The target is a PqqD family protein from Eubacteriales, or possibly one domain of it. Its site spans a set of strands and loops and the helices beside them, mixing hydrophobic side chains with amides and acids.

Target sequence: MKIKDGFIYRQVAGQHVVIPVGENIADFNGIVNLNETAAFMWLKLQEGSSQEQLVAALQNEFDVDAQQALQDVAAFVQDLRELKAIADE

The binder is an antibody Fv, which starts as: VH: QVKLQQSGAEFVKAGASVKLSCKTSGYSVLGYYIHWVKQSPGQGLEWIGEIANDGYTINYNQKFKGKATLTVDKSSSTAYMHLNSLTSEDSAVYYCTSLNLNSSSWGQGTTVTVSS VL: DIELTQSPLSLPVSLGDQASISCTSSQSLYLEEDINLLHWYLQKPGQSPKLLIYTASNRYSGVPDRFSGSGSGTDFTLKISRVEAADLGIYFCSQSRELPFTFGGGTKLEIK

In silico complex, binder last:
């Protein structure tokens, strides 16, 4: 799983900001803020990650148990697929 | 979609403290920031500070450092603002708001009235 | 702190008129990719503020297309092509480019 090309990540005014560019503007529903845990997952998916790798990375970085991490990762990935932000090929 | 419900009006004496609450409902795995905004009678809006819903980011307007303290209780999905050493200048409506760039929700406001 | 100056402070109109509200920033609100972190809110009487326009020109969900925002850098404009009774209230610009976040002083849209 990997974030599609055509997204810009920035830290602005103490917040994590994701900006769609080009063809992604229509699908991603504009510009969004991410909290710390979501920004961490976004940056891992920019490099490419399996769901299992992302769960492990989340647990290494944050105080979260395995079941909560699995649920959070699954929900995050599903939301990004609905926003058409993930390349599936 | 995040919805915000604020605590009720406060009528307090100068020198006292209050703790305002902002309960969130709805879920966002992208997260959100709870901002606090002051609206004084006959004046505009002042940004007090922000706290991320995961508790990892807190920022204050310098003007409100020492006056306001922001916390979040993740288990109850409730953000709090503590205002100390109240004066008549603190009498205002206080809003909590989740300012995402493409999604915004505001609480109904909490009126704080400080008597001398 | 970034100061936002709105003009006019009061804007009396007749229903159906076009209205135009200005917001000028003491510093550029430009980020990149034609994105300016300037936003517009409407506070109707007795209500909380509600987002109308984000990033200078993007209408928030459910906002009628008679509202339009424009501008870049330091100078921004909100236009209402045909004012309706539901549009009356106080309009605020805000910036999220730098801490602390700041708001303009407001523009009251009211019937003549």
């Amino acid at each position: 799983m990997k974030i599609k090309d055509g997204f810009i990540y920035r830290q602005v005014a103490g917040q994590h900001v994701v900006i769609p560019v080009g063809e992604n503007i229509a699908d991603f529903n504009g510009i969004v803020n991410l909290n710390e845990t979501a920004a961490f997952m976004w940056l891992k998916l920019q490099e490419g990650s399996s769901q299992e790798q992302l769960v492990a990375a989340l647990q290494n970085e944050f105080d979260v148990d395995a079941q909560q991490a699995l649920q959070d990762v699954a929900a995050f990935v599903q939301d990004l697929r609905e926003l058409k932000a993930i390349a599936d090929e | 979609q995040v919805k915000l419900q604020q605590s009720g009006a406060e009528f307090v004496k100068a020198g006292a403290s209050v703790k305002l609450s902002c309960k969130t409902s709805g879920y966002s795995v992208l997260g959100y920031y709870i901002h606090w905004v002051k609206q004084s009678p006959g004046q505009g809006l002042e940004w007090i500070g922000e706290i991320a819903n995961d508790g990892y980011t807190i920022n204050y307007n310098q003007k409100f450092k020492g006056k306001a303290t922001l916390t979040v209780d993740k288990s109850s999905s409730t953000a709090y603002m503590h205002l100390n050493s109240l004066t008549s200048e603190d009498s205002a409506v206080y809003y909590c708001t989740s300012l995402n760039l493409n999604s915004s929700s505001w609480g109904q406001g909490t009126t704080v009235t400080v008597s001398s | 702190d970034i100061e936002l100056t709105q003009s006019p402070l009061s804007l009396p109109v007749s229903l159906g008129d076009q209205a135009s509200i200005s917001c000028t920033s003491s510093q550029s609100l430009y980020l990149e990719e034609d994105i300016n972190l300037l936003h517009w809110y409407l506070q109707k009487p007795g209500q909380s503020p509600k987002l109308l326009i984000y990033t200078a020109s993007n209408r928030y969900s459910g906002v009628p297309d008679r509202f339009s925002g424009s501008g870049s850098g330091t100078d921004f404009t909100l236009k209402i092509s045909r004012v309706e009774a539901a549009d009356l209230g106080i309009y605020f610009c805000s910036q999220s480019r730098e801490l602390p976040f700041t708001f303009g002083g407001g523009t009251k849209l009211e019937i003549k």

Numbering runs sequentially along each chain. Binder residues are marked heavy or light, and unmarked residues belong to the target. Each mutant is compared with the parent, the best design so far. Every structure and effect described here comes from computational prediction, not measurement.

## Heavy 50 and 56

The thing to know about asparagine in place of heavy Glu50, together with arginine in place of heavy Tyr56, is that the pair strengthens the predicted interaction. The glutamate hydrogen-bonds to Gln15 and the tyrosine rests against Glu36 and Phe62, whereas their replacements only graze these areas. A less negative charge may suit this acidic neighborhood, but neither edit can be credited alone. Both carry forward in the new parent.

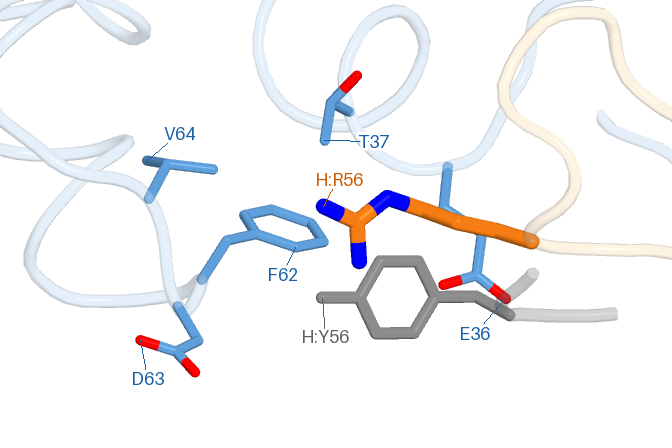
Arginine (orange) replaces heavy Tyr56 (gray) near the target's Glu36, Thr37, Phe62, Asp63 and Val64 (blue). These views use one predicted model apiece and draw its polar contacts as dashes; the text counts only contacts that most of the models share.

## Light 60

Between the parent and the mutant with glutamate in place of light Tyr60, neither is the better predicted binder. Ring packing against Asn29 gives way to a hydrogen bond with it, apparently an even trade. The parent stays.

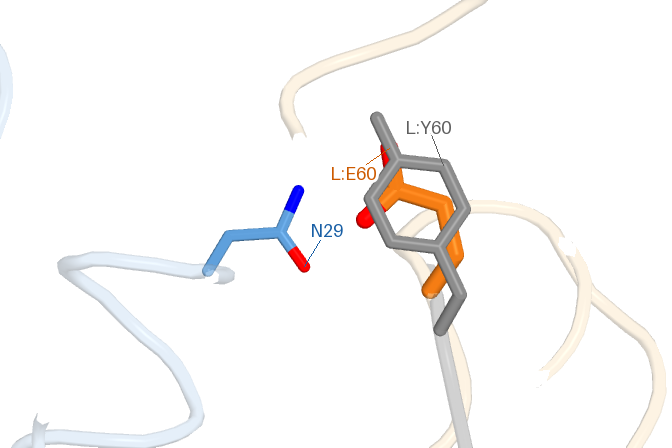
Glutamate replaces light Tyr60 beside Asn29.

## Heavy 56 and light 101

Given lysine in place of heavy Arg56 and tyrosine in place of light Phe101, expected binding is essentially unaltered. The lysine loses arginine's faint contacts, while the light-chain ring leaves Ala13 and brushes Gln15 and Asn33. The lost contacts seem dispensable or compensated, and neither edit is kept.

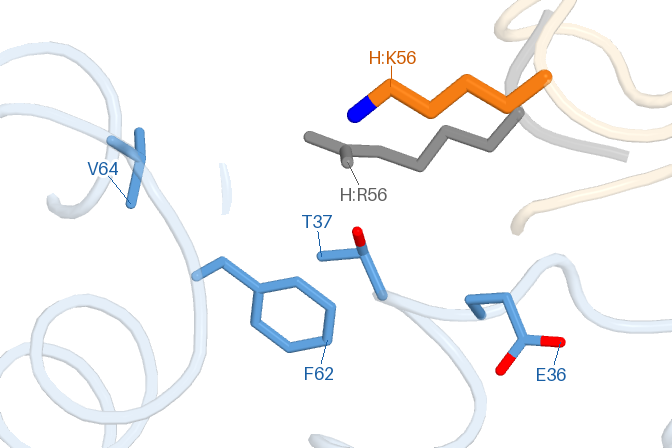
Lysine replaces heavy Arg56 near Glu36, Thr37, Phe62 and Val64.

## Light 30

Leucine in place of light Tyr30 leaves the predicted interaction much as it is. Neither side chain makes lasting contact with the target, which probably explains the indifference. Tyrosine remains.

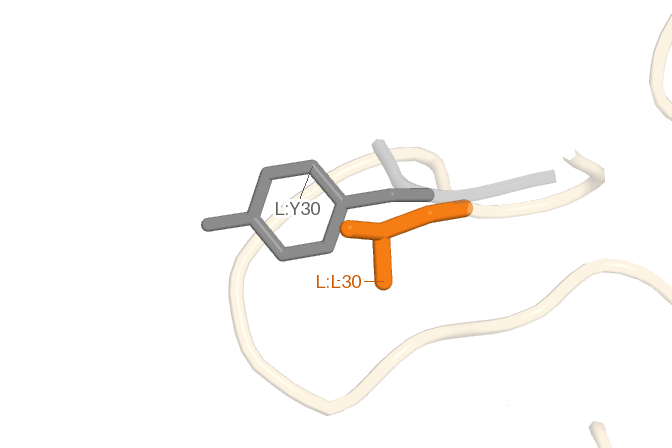
Leucine replaces light Tyr30, with no target residue close enough to show.

## Heavy 54 and light 97

Set against the mutant with arginine in place of heavy Asp54 and tyrosine in place of light Arg97, the parent is the better predicted binder. The aspartate's hydrogen bond and packing with Asn35 are exchanged for a salt bridge to Asp72. Light position 97 only skims Val12 and Ala13 with either residue. The contact changes point toward the heavy edit, though the pairing leaves the cause open. Both are dropped.

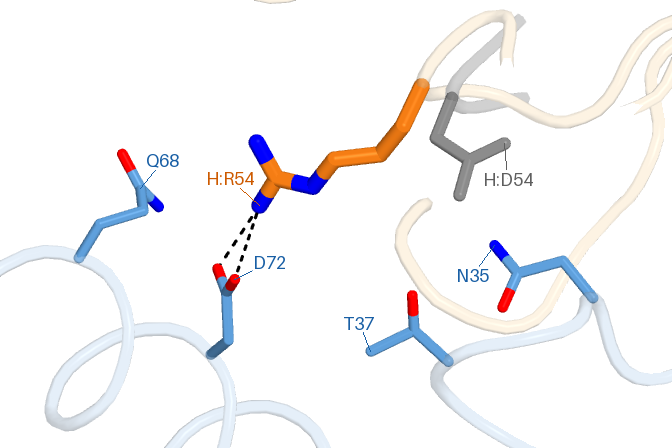
Arginine replaces heavy Asp54 among Asn35, Thr37, Gln68 and Asp72.

## Heavy 54

Given histidine in place of heavy Asp54, expected binding is diminished. The ring still lies against Asn35 but makes no hydrogen bond to it. That bond also disappears in the light Glu60 mutant without penalty, so added bulk or lost negative charge may matter more. Aspartate stays.

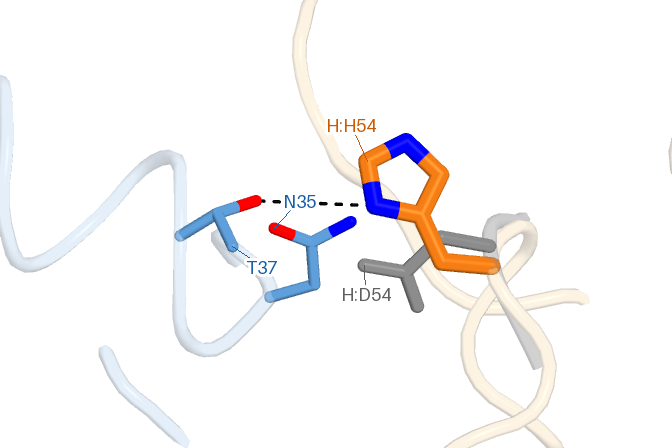
Histidine replaces heavy Asp54 near Asn35 and Thr37.

## Heavy 56

The thing to know about glutamate in place of heavy Arg56 is that it hardly moves the predicted interaction. The glancing contacts with Glu36, Thr37, Phe62 and Val64 vanish. Since even charge reversal is tolerated, attraction between arginine and the target's acids probably contributes little. The parent is unchanged.

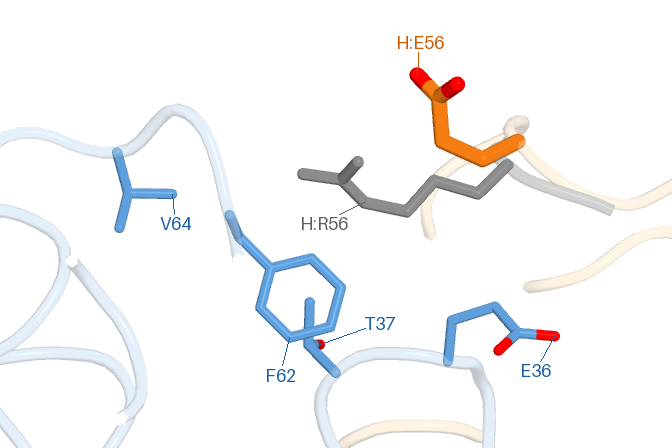
Glutamate replaces heavy Arg56 near Glu36, Thr37, Phe62 and Val64.

## Heavy 54 again

Of the parent and the mutant with tyrosine in place of heavy Asp54, the prediction prefers the parent. Tyrosine leaves Asn35 to lean on Thr37 and hydrogen-bond to Asp72. Like arginine and histidine, it is larger than aspartate and lacks its charge, and the new contacts apparently do not make up the difference. The edit is discarded.

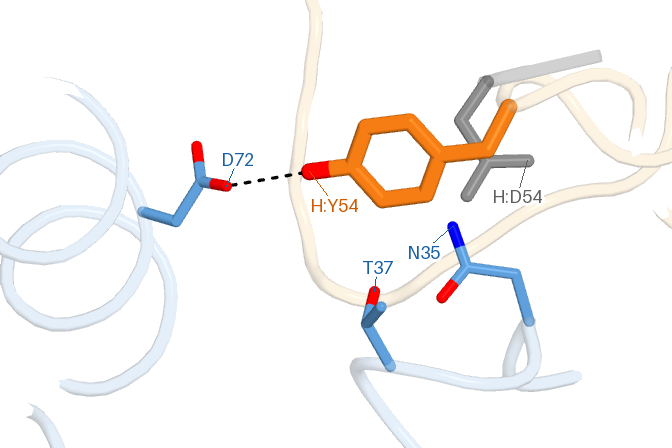
Tyrosine replaces heavy Asp54 near Asn35, Thr37 and Asp72.

## Heavy 30

With methionine in place of heavy Leu30, expected binding is about the same. Leucine nestles against Phe76 and Leu80. The longer, more flexible methionine also reaches Val32, Leu34, Asp79 and Leu83, and its backbone hydrogen-bonds with that of Asn35. Either side chain seems to satisfy this largely hydrophobic patch, so leucine remains.

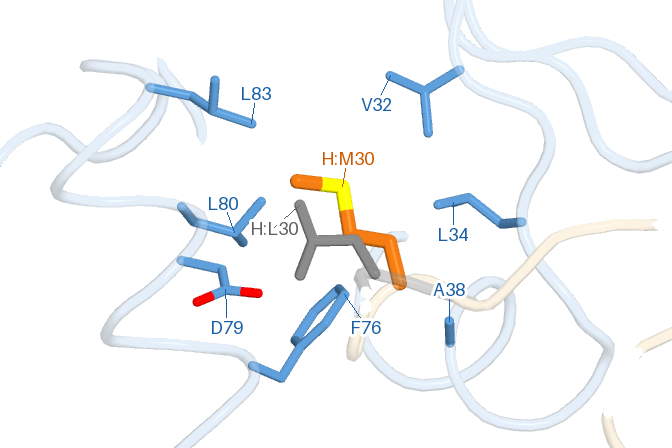
Methionine replaces heavy Leu30 among Val32, Leu34, Phe76, Asp79, Leu80 and Leu83.

## Heavy 100

Leucine in place of heavy Asn100 strengthens the predicted interaction. Asparagine scarcely meets Ile31 and Val32, whereas leucine sits against Ile31 and forms a backbone-to-backbone hydrogen bond with it. A nonpolar neighbor plausibly suits the isoleucine and helps the two backbones pair. Elsewhere, heavy Thr57 gains a hydrogen bond to Glu36 and heavy Asp54 loosens from Asn35. This mutant becomes the parent.

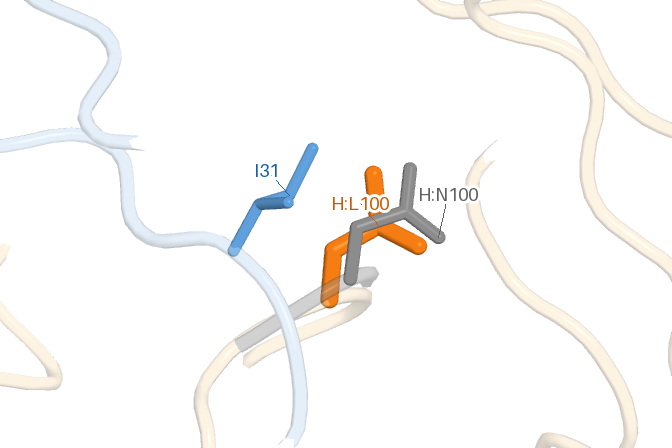
Leucine replaces heavy Asn100 beside Ile31.

## Light 54

Between the parent and the mutant with tryptophan in place of light Tyr54, the prediction has no clear preference. This framework tyrosine covers Asn29, Gly30 and Ile31 and hydrogen-bonds to the Gly30 backbone. Tryptophan gives up the bond but extends to Pro20 and Ile25, perhaps compensating with its broader ring. Tyrosine is retained.

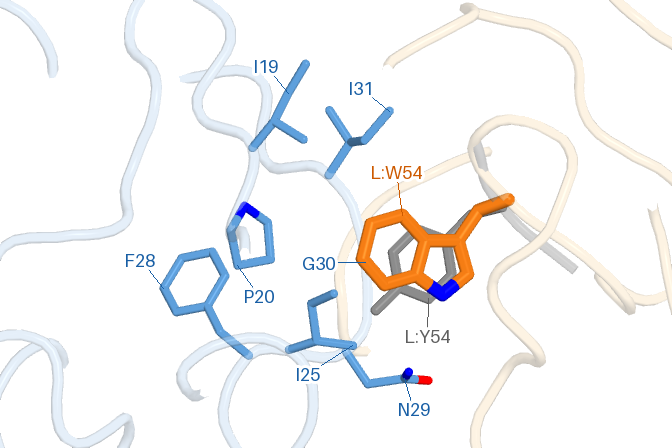
Tryptophan replaces light Tyr54 near Pro20, Ile25, Asn29, Gly30 and Ile31.

## Heavy 54 and 100

Given serine in place of heavy Asp54 and tyrosine in place of heavy Leu100, expected binding is weaker. Serine hydrogen-bonds to Glu36, where aspartate only brushes Asn35 and Thr37. Tyrosine preserves leucine's packing and backbone bond with Ile31. These contacts do not explain the decline, and either edit could be responsible. Neither is kept.

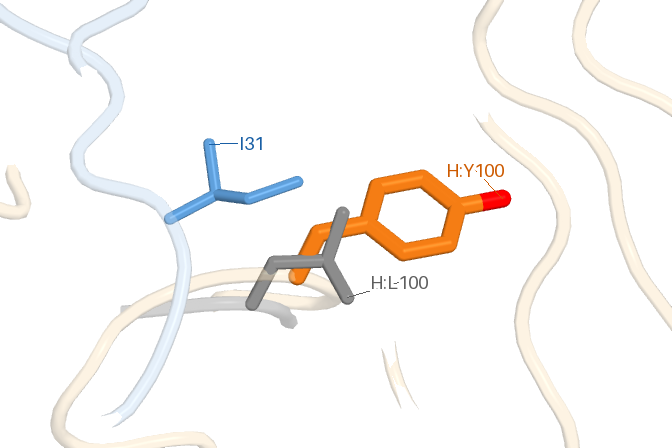
Tyrosine replaces heavy Leu100 beside Ile31.

## Heavy 33

The thing to know about phenylalanine in place of heavy Tyr33 is that it leaves the predicted interaction largely alone. The ring stays against Asn33 but withdraws from Leu34 and Asn35. The hydroxyl appears unnecessary here, though removing it brings no advantage. The parent stands.

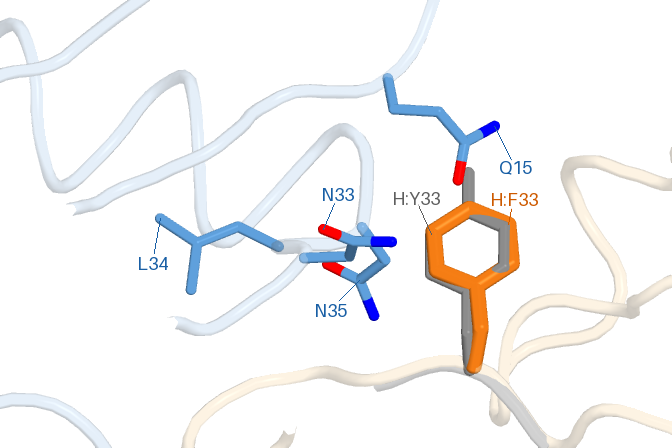
Phenylalanine replaces heavy Tyr33 near Gln15, Asn33, Leu34 and Asn35.

## Light 31

Of the parent and the mutant with glycine in place of light Leu31, the better predicted binder is the parent. Leucine makes a hydrophobic contact with Val12 that glycine, lacking a side chain, cannot supply. Glycine may also loosen the loop, as neighboring light Glu32 slips off Ile8. Leucine stays.

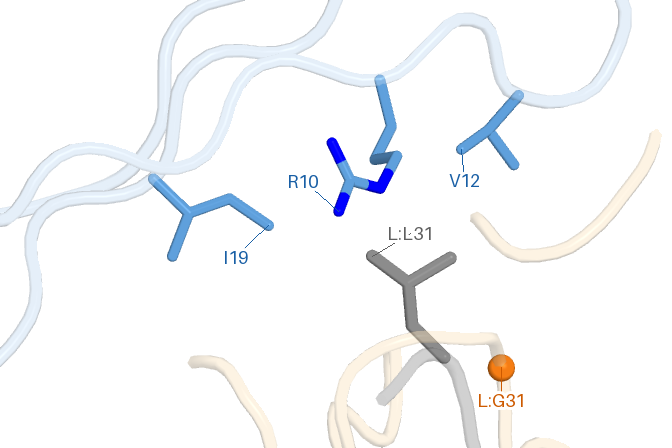
Glycine replaces light Leu31 near Arg10, Val12 and Ile19.

## Light 54 and 97

With leucine in place of light Tyr54 and proline in place of light Arg97, expected binding is diminished. Leucine retains only the packing against Gly30, losing Asn29, Ile31 and the hydrogen bond. Proline meets Val12 more closely than arginine does, reaches Val17 and makes a backbone hydrogen bond to Gln15, but light Leu31 and light Leu37 lose Val12. The missing ring, a reshaped loop or both could account for the result. Both edits are dropped.

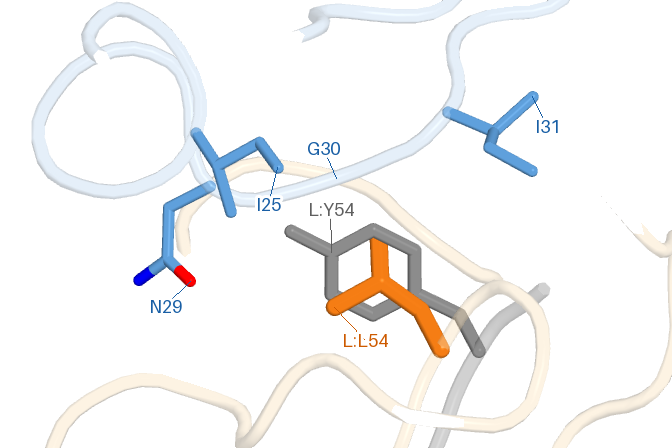
Leucine replaces light Tyr54 near Ile25, Asn29, Gly30 and Ile31.

## Light 58

Glutamate in place of light Asn58 makes little difference to the predicted interaction. The longer side chain turns a passing contact with Ile25 into a closer one, but an isoleucine offers nothing to its charge, which may be why no benefit follows. Asparagine remains.

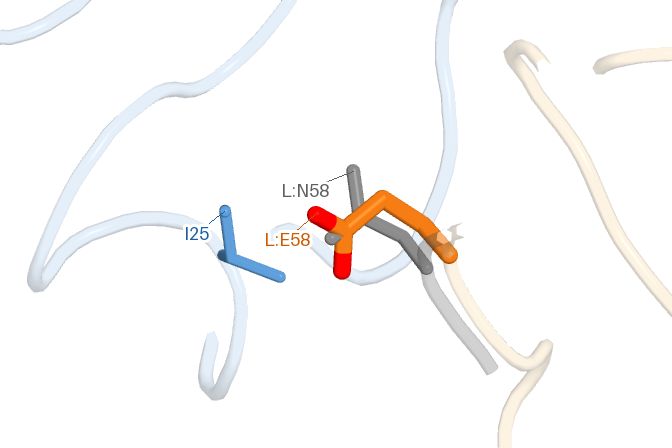
Glutamate replaces light Asn58 beside Ile25.

## Heavy 32

Between the parent and the mutant with phenylalanine in place of heavy Tyr32, neither comes out ahead in predicted binding. Both rings sit loosely by Asn33 and Asn35, so the hydroxyl seems to do little in this arrangement. The parent is kept.

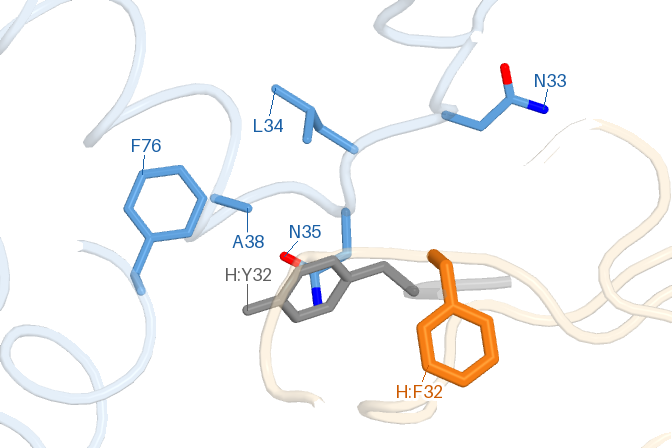
Phenylalanine replaces heavy Tyr32 near Asn33, Leu34, Asn35, Ala38 and Phe76.

## Heavy 31

Given glutamine in place of heavy Gly31, expected binding is improved. Neither residue holds a contact with the target, but the neighbors shift: heavy Val29 meets Leu83, the heavy Leu30 backbone hydrogen-bonds to Asp79, and heavy Tyr32 settles against Phe76. The effect is probably indirect, with the removal of a flexible glycine favoring a loop shape that fits the helix. The edit is kept.

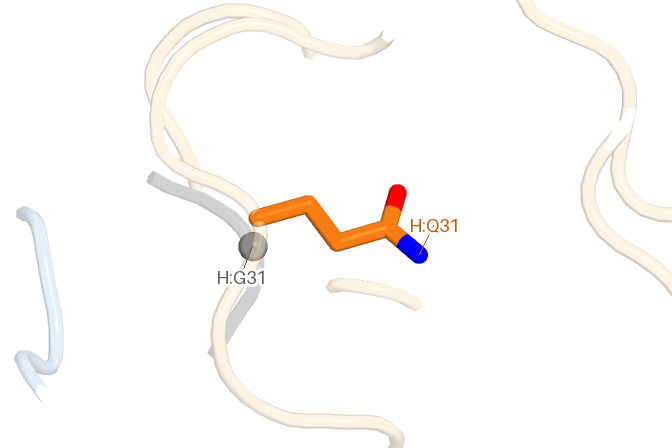
Glutamine replaces heavy Gly31, with no target residue close enough to show.

## The resulting design

This last mutant is the best design overall, carrying heavy Gln31, heavy Asn50, heavy Arg56 and heavy Leu100. Its predicted binding is far better than that of the start, and its interface is modelled with confidence.

Final sequence: VH: QVKLQQSGAEFVKAGASVKLSCKTSGYSVLQYYIHWVKQSPGQGLEWIGNIANDGRTINYNQKFKGKATLTVDKSSSTAYMHLNSLTSEDSAVYYCTSLLLNSSSWGQGTTVTVSS VL: DIELTQSPLSLPVSLGDQASISCTSSQSLYLEEDINLLHWYLQKPGQSPKLLIYTASNRYSGVPDRFSGSGSGTDFTLKISRVEAADLGIYFCSQSRELPFTFGGGTKLEIK

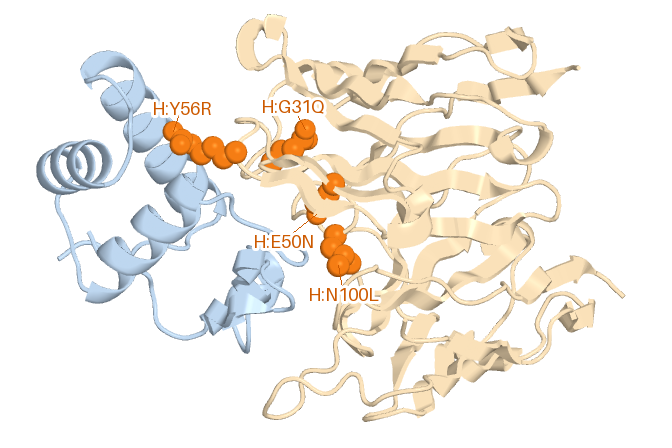
The final complex shows the target in pale blue, the binder in pale orange and the side chains that differ from the start as orange spheres.

## What the target wants

The predictions favor hydrophobic side chains at the target's nonpolar patches: leucine or methionine at heavy 30 against Phe76, Leu80 and Leu83, leucine at light 31 against Val12, and leucine at heavy 100, where packing accompanies backbone pairing with Ile31. Tyrosine or tryptophan serves at light 54 over Asn29 to Ile31, and tyrosine or phenylalanine at heavy 32 and 33. Glutamine is preferred to glycine at heavy 31, apparently for loop shape.

Polar contacts complete the modelled interface. Heavy Asn50 bonds to Gln15, heavy Asn53 and heavy Asp54 to Asn35, and heavy Thr57 to Glu36, while light Glu32 pairs with Arg10 and heavy Lys74 with Asp72. Heavy 56 accepts either charge, and light 30, 58 and 60 tolerate the replacements tried.

The predictions disfavor glycine at light 31 and bulky replacements for heavy Asp54, where every change tried appears in a poorer mutant. Leucine at light 54 and tyrosine at heavy 100 are suspect, though each is seen only alongside another edit. Extra contacts alone do not reliably improve predicted binding to this target.